The target is an SCP2 domain-containing protein from Actinomycetes.

Target sequence: MANEEECRAALDLIRARLAKVHPELFAEHVVERTISCRISDLGLTLHSAIHRGGLDPFEPAEDARPAQVRLTVSSDDLVALANDELHAAKAWATGRLKVEAGFRDLLRLRKLL

Starting binder sequence: SDEEEERYYEVVFLARILPQVGAGEVAREIVKEARESREKAIELVEKLLKEFRENNGNEEVILALKVILEVLQEN

Backbone model:
Amino acid sequence: MANEEECRAALDLIRARLAKVHPELFAEHVVERTISCRISDLGLTLHSAIHRGGLDPFEPAEDARPAQVRLTVSSDDLVALANDELHAAKAWATGRLKVEAGFRDLLRLRKLL
Amino acid sequence: SDEEEERYYEVVFLARILPQVGAGEVAREIVKEARESREKAIELVEKLLKEFRENNGNEEVILALKVILEVLQEN
């Protein structure tokens, strides 16, 4: 079971990797979306957004409004994703990562997974 | 190989979006073929694309099938 600090570090690694490997996700024409990551075993939800120029740091929520893209994952699996020990598409297919989003947003998210 | 496994799971992810637009049976067929043969999965998706286009099928299904085909065809 990882703690909040470890999960935030894992998310920062994932953000850096996406910026390096998939810069097209943050191109001028990107559709901006709010994102949440619920860390299921910690009962913690962190919020971010995709926009031109990058993926924001994940921070505690200021209000209860649902994000447009909602992720749910355990603390250990989040760390495994960050360490490239668990592939996101496989995690989703096996039930370790839950992704809730509109149909077209899910099609765009394949690049993250 | 790791590359083939990763491609397969990307196809599974995309196919599992299809039930949201009422195409769950199509999704199951694609997943089955992709597990067995990349080439047969490509042939199936191309056939489905042709059928949906010719029958004025759901635009969202067509969009998803195009993305699945792109993943299957990546080198």

All structures and binding outcomes here are computed predictions, and none comes from an experiment.

How do the mutations E6->N and L14->F affect the starting binder's affinity for the target? Predicted affinity increases. Both sit in the binder's first helix. L14 rests against target R110, whereas the larger F14 ring also reaches L107 and L113. N6 settles against target H87, which E6 only grazes, and binder E10 gains a hydrogen bond to that histidine. Fuller coverage of the target's leucines plausibly helps, although the two effects cannot be separated. This candidate becomes the working design.

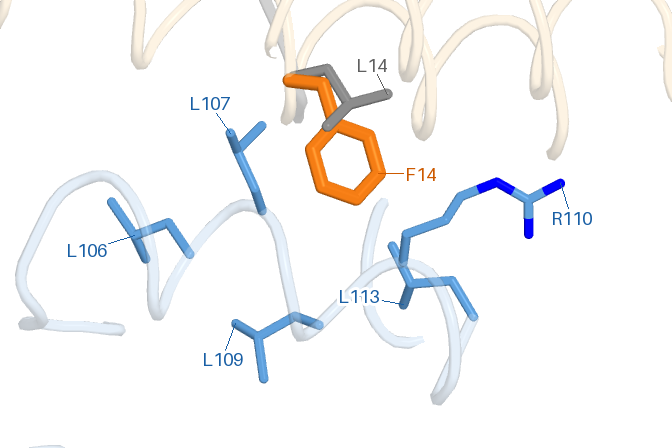
Binder mutation L14->F is shown near target L107, R110 and L113, with the old side chain gray, the new one orange and target residues blue. Only one of the repeated predictions is pictured each time, with dashes for its possible hydrogen bonds; only those that persist from model to model count as bonds in the text.

What is the net effect on binding of adding V12->I, F14->L and E60->D to the working design? No net effect is predicted. Binder I12 makes less contact with target W92 than valine does, and L14 gives up target L113, but binder F13 picks up L106 and L113. In the fourth helix, D60 keeps the salt bridge to target R104. F13 may be compensating for its smaller neighbor. None of these mutations is kept.

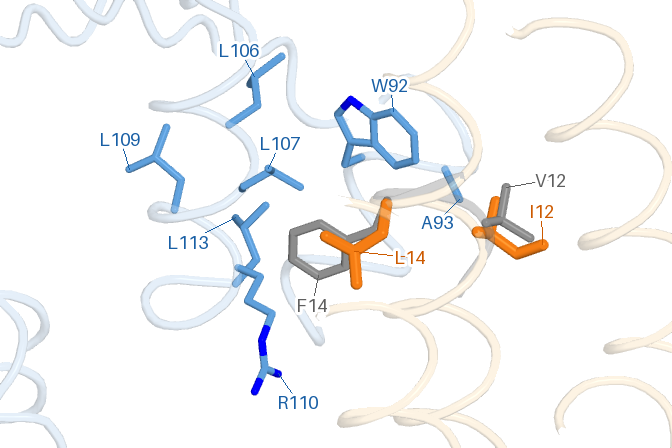
Binder mutations F14->L and V12->I are shown with target residues including W92, L107, R110 and L113.

Is E74->N affinity-enhancing, affinity-reducing or neutral? It is predicted to reduce affinity. E74, in a loop at the binder's end, forms a salt bridge with target R110. The shorter, uncharged asparagine finds no lasting partner, and losing that link with nothing in its place probably explains the drop. The working design keeps E74.

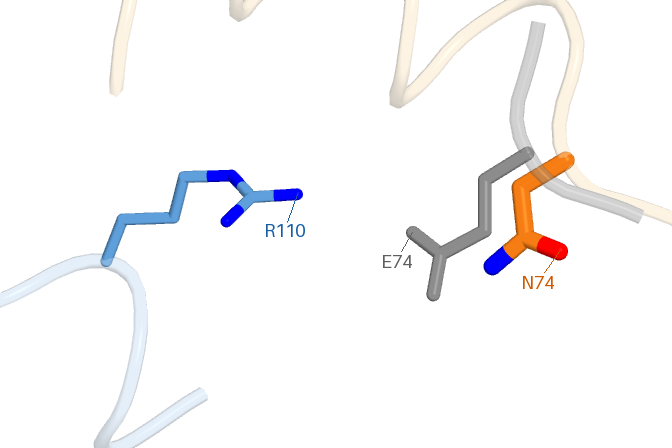
Binder mutation E74->N is shown beside target R110.

Does binding rise after F13->M? No, predicted binding stays flat. In the first helix, F13 lies against target W92 and L109, while methionine meets A89, W92 and L113. Binder R16 gains a hydrogen bond to the backbone of target A93, but binder E10 loses its hold on target H87 and A89. A flexible hydrophobic chain seems able to stand in for the ring, with gains and losses balancing. F13 stays.

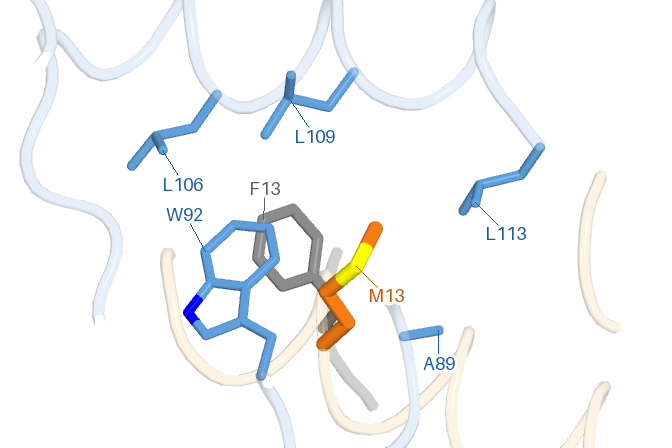
Binder mutation F13->M is shown among target A89, W92, L109 and L113.

How does a candidate with Y9->E and E60->D stack up against the working design? It falls far behind in predicted binding. In the working design, Y9 on the first helix covers target A89, K90 and A93, and binder E60 meets target F103 and R104. The candidate cannot be placed reliably on the target, so its contacts are unknown. Since D60 is tolerated in an earlier combination, suspicion falls on Y9->E, which swaps an aromatic ring for a charge beside two alanines. Both mutations are dropped.

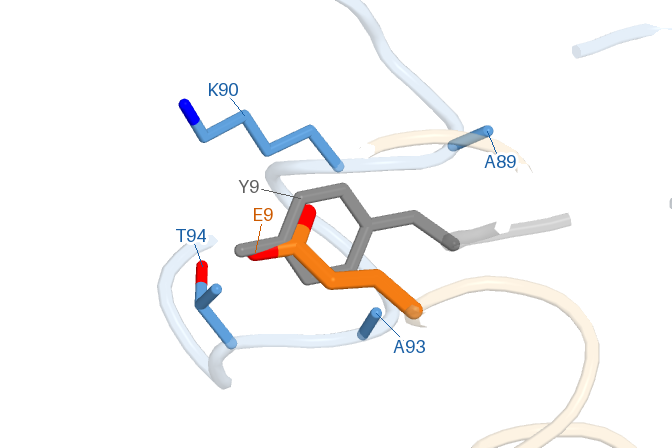
Binder mutation Y9->E is shown with target A89, K90, A93 and T94.

Which is expected to bind more strongly, the Q20->R candidate or the working design? The candidate is predicted to be stronger. Q20, in the first helix, only brushes target A101, G102, F103 and L106. Arginine donates a hydrogen bond to the backbone of A101 and lies against F103. Its extra length probably lets it reach this target loop while offering a nonpolar stem to the ring. R20 joins the working design.

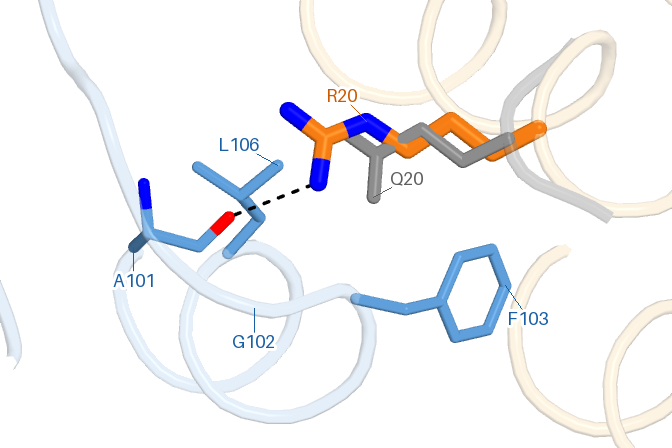
Binder mutation Q20->R is shown with target A101, G102, F103 and L106.

What does L63->N do to affinity for the target? Computed affinity decreases. From the binder's fourth helix, L63 leans on target R104 and L107, whereas asparagine retains only a faint contact with L107. A small polar amide is likely a poor substitute for leucine against this largely nonpolar stretch of target helix. L63 is retained.

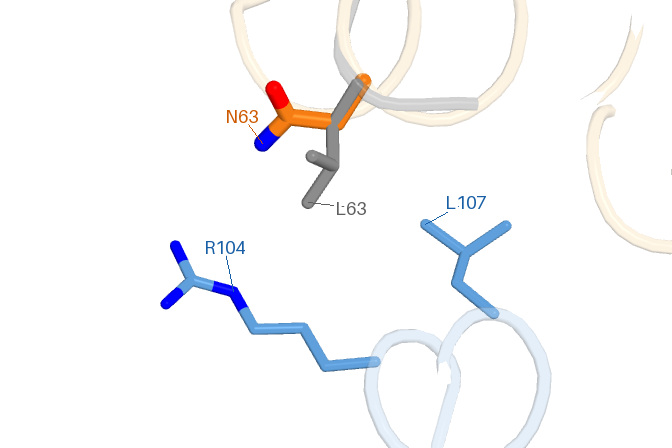
Binder mutation L63->N is shown beside target R104 and L107.

What net change in binding follows from E5->V together with A64->T? The prediction shows no net change. In the first helix, V5 forfeits the salt bridge that E5 makes with target K90. In the fourth, T64 sits more firmly against target L107 than alanine does, while binder E60 loses its salt bridge to target R104. Added packing may offset the lost charge pairs, or those pairs may contribute little. The working design is unchanged.

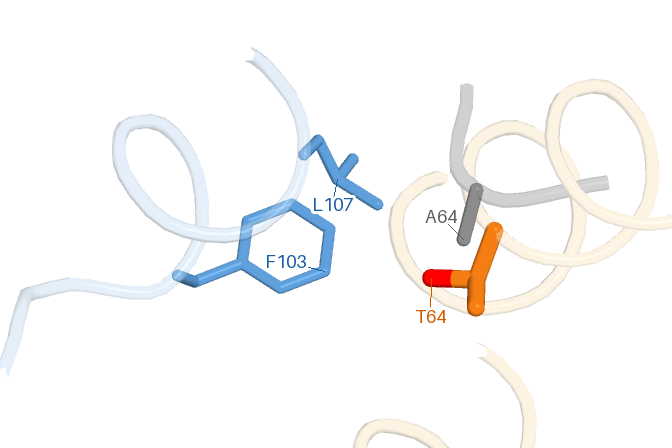
Binder mutation A64->T is shown with target F103 and L107.

Does the combination of I17->L, E60->K and V67->A count as enhancing, reducing or neutral for affinity? It counts as affinity-reducing in the prediction. Binder L17 adds target L107 to isoleucine's contacts with F103 and L106. However, K60 replaces the salt bridge to target R104 with a like charge, and A67 scarcely reaches target L107 and R110, both of which valine contacts. These fourth-helix losses are the likelier cause, though neither is tested alone. The candidate is set aside.

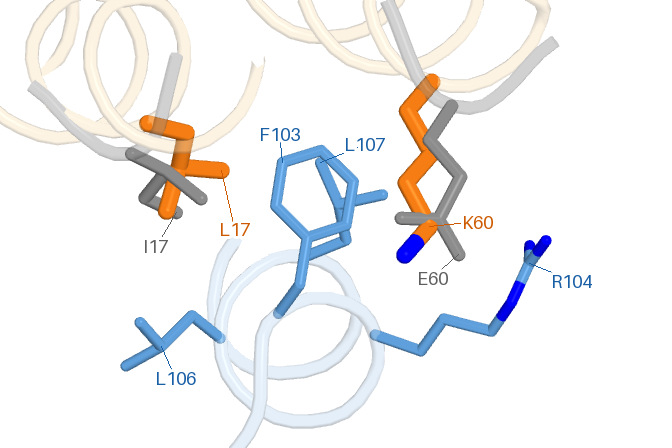
Binder mutations I17->L and E60->K are shown with target F103, R104, L106 and L107.

Does E10->K raise binding? No, modelled binding holds level. E10, in the first helix, hydrogen-bonds to target H87 and also touches A89 and L113. Lysine lets go of H87 and A89, stays against L113 and hydrogen-bonds to its backbone. This looks like an even trade between polar anchors, suggesting that the position accepts either charge. The working design keeps E10.

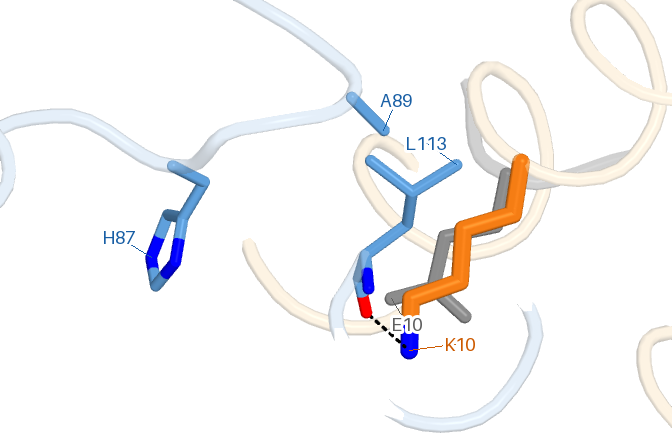
Binder mutation E10->K is shown with target H87, A89 and L113.

Where does a candidate carrying I17->Y, V21->L and E60->T stand relative to the working design? Its predicted binding is far behind. Binder I17, V21 and E60 all converge on target F103, with I17 also touching L106 and E60 pairing with R104. No dependable bound arrangement emerges for the candidate. Two larger side chains may crowd F103, and threonine cannot form the salt bridge, but the blame cannot be assigned to one mutation. None is carried forward.

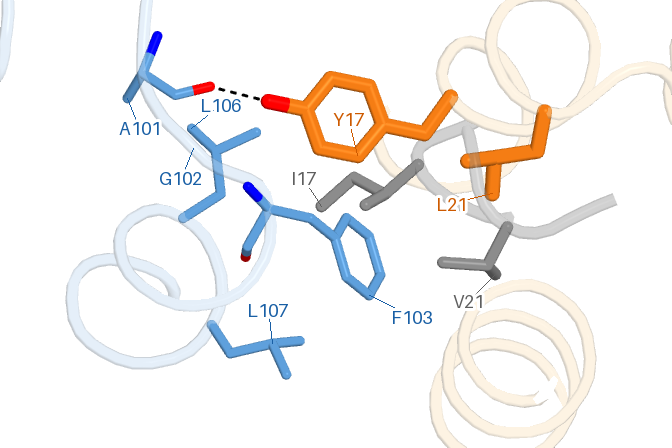
Binder mutations I17->Y and V21->L are shown with target residues including F103, L106 and L107.

Between the working design and a candidate with Y9->E, F13->N and V67->M, which binds more strongly? The working design does, by a wide predicted margin. Its Y9 covers target A89, K90 and A93, its F13 meets W92 and L113, and its V67 meets L107 and R110. The candidate's placement is too uncertain to give new contacts. Replacing two aromatic rings with polar groups plausibly strips away much of the hydrophobic interface, and both candidates containing E9 fare badly. The working design stands.

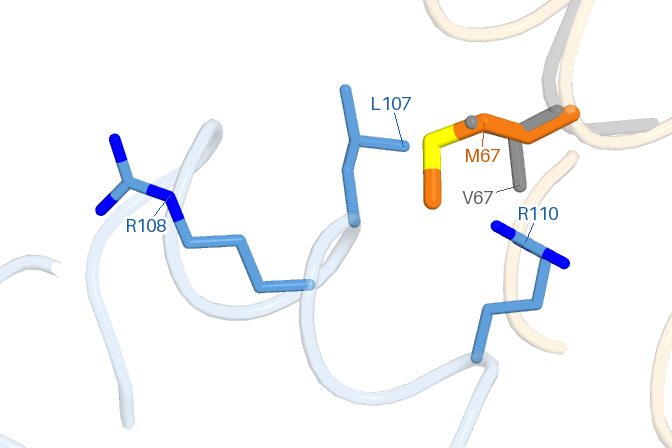
Binder mutation V67->M is shown near target L107, R108 and R110, with the candidate laid onto the earlier design's pose.

How does V12->F affect affinity? It has no discernible effect on predicted affinity. V12, in the first helix, touches target W92, and phenylalanine extends that contact to A93. The extra bulk brings no evident benefit, perhaps because this position lies at the rim of the interface, where a ring would stay partly exposed. V12 remains.

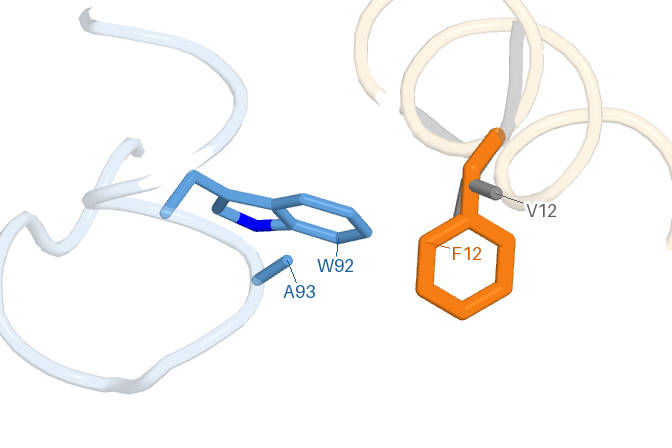
Binder mutation V12->F is shown beside target W92 and A93.

What is the net effect on binding of I17->L alone? A net gain is predicted. Leucine preserves isoleucine's contacts with target F103 and L106 and adds L107, while binder F13 gains target L109. The two side chains are the same size, so shape is the likely reason: leucine branches farther from the backbone. The earlier loss with this mutation therefore probably comes from E60->K, V67->A or both. L17 enters the working design.

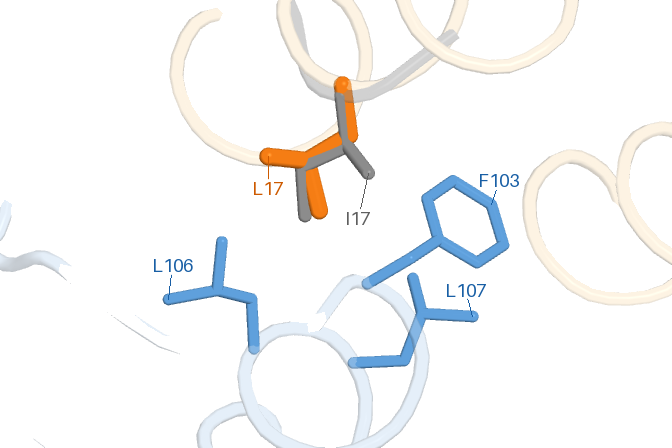
Binder mutation I17->L is shown with target F103, L106 and L107.

Should R16->F be classed as affinity-enhancing, affinity-reducing or neutral? It is predicted to be neutral. Arginine and phenylalanine both lie against target W92 from this first-helix position, and neither has another steady partner. The arginine apparently supplies as much useful contact with the tryptophan as an aromatic ring does. The mutation is not adopted.

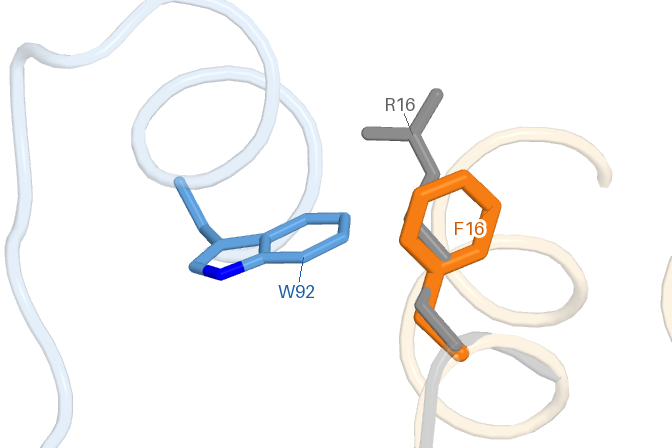
Binder mutation R16->F is shown beside target W92.

Does binding go up with E5->I, V12->I and A64->H? No, predicted binding falls sharply. Binder I5 loses the salt bridge to target K90, position 12 shifts from a light touch on target W92 to contact with A93, and position 64 moves from target L107 to F103. Binder E10 also leaves target H87 and L113 for a salt bridge with R110. Similar changes at 5 and 12 appear in neutral candidates, so the bulky histidine may be shifting the binder, though the contacts do not settle this. All three are discarded.

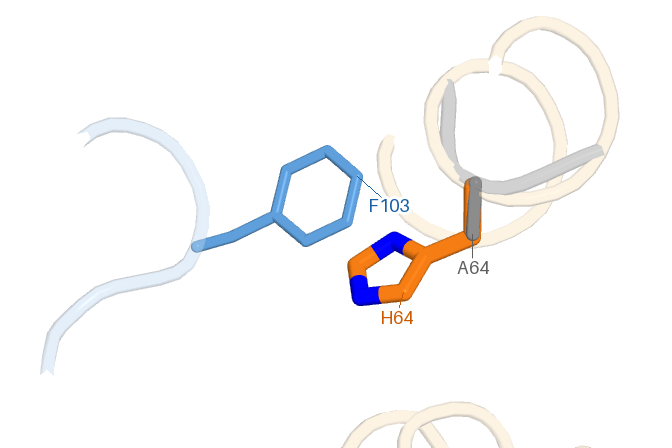
Binder mutation A64->H is shown near target F103, with the old binder laid onto the new pose.

How does a candidate with E10->R, R16->E and E74->R compare with the working design? It comes out ahead in predicted binding. Binder R10 hydrogen-bonds to both target H87 and the backbone of L113, combining the anchors that glutamate and lysine make separately. E16 touches target W92, as R16 does. Binder E74 has no stable contact in the current working design, whereas R74 hydrogen-bonds to the backbone of target R110. The new backbone bonds are a plausible source of the gain, but no mutation is isolated. All three are kept.

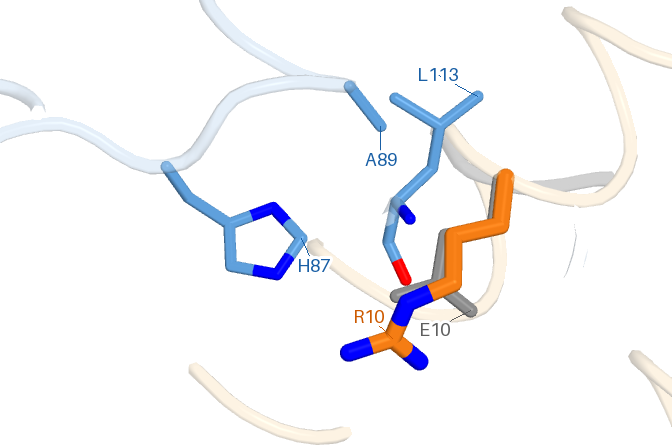
Binder mutation E10->R is shown with target H87, A89 and L113.

Which holds the target more strongly, the working design or a candidate with F13->R and V71->F? The working design is predicted to bind far more strongly. Its F13 nestles among target W92, V99 and L113, while its V71, in the fourth helix, has no consistent target contact. The candidate yields no trustworthy complex. Burying a charge in the hydrophobic site at position 13 is the likelier problem, although the added bulk at 71 could also matter. Neither mutation is kept.

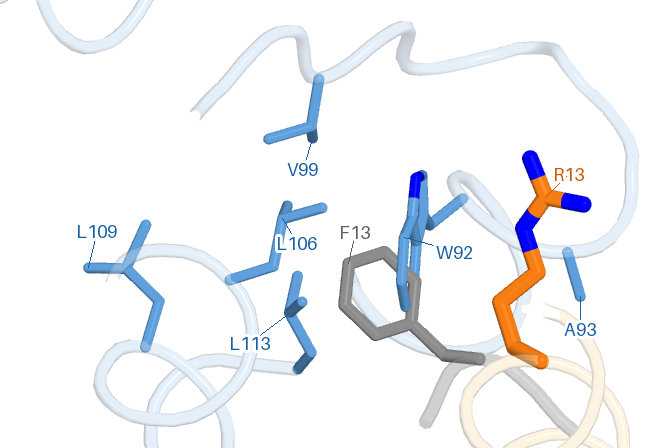
Binder mutation F13->R is shown among target residues including W92, V99, L109 and L113.

The best design overall carries E6->N, E10->R, L14->F, R16->E, I17->L, Q20->R and E74->R. Its predicted binding is far better than that of the starting binder, and its interface is modelled with confidence.

Final binder sequence: SDEEENRYYRVVFFAELLPRVGAGEVAREIVKEARESREKAIELVEKLLKEFRENNGNEEVILALKVILEVLQRN

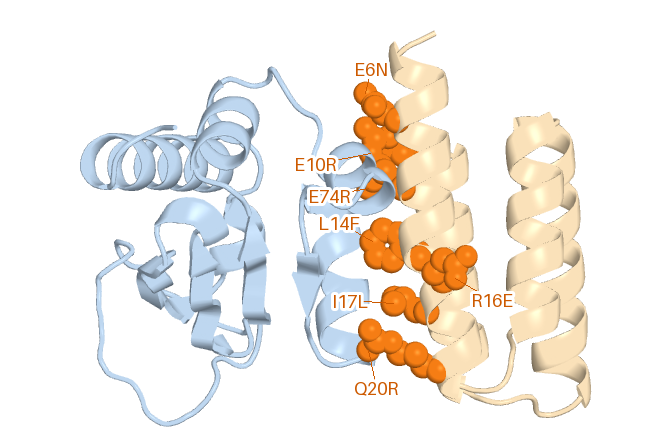
The whole final complex is shown with the target pale blue, the binder pale orange and the side chains that differ from the start as orange spheres.

The predictions favor a binder whose first helix presents a hydrophobic stripe. Y9 covers target A89, K90 and A93, phenylalanine or methionine at 13 meets target W92 and L113, and F14 spans target L107, L109, R110 and L113, though leucine at 14 is tolerated in one combination. Leucine is preferred to isoleucine at 17, against target F103, L106 and L107, with binder V21 also touching F103.

Around this stripe, the predictions favor long hydrogen-bond donors that reach the target's backbone. The evidence is clearest for binder R20, while R10 and R74 are supported only as part of a group. On the fourth helix, the favored pattern is leucine at 63, probably with valine at 67, a small residue at 64 and an acidic one at 60 facing target R104. Binder positions 12 and 16 are permissive, and aromatic rings there add no predicted affinity.

Asparagine at binder position 63 or 74 is best avoided, since each lowers predicted binding on its own. Candidates with several mutations also warn against glutamate at 9, polar or charged residues at 13, lysine at 60, and extra bulk at 17, 21 or 64 around target F103.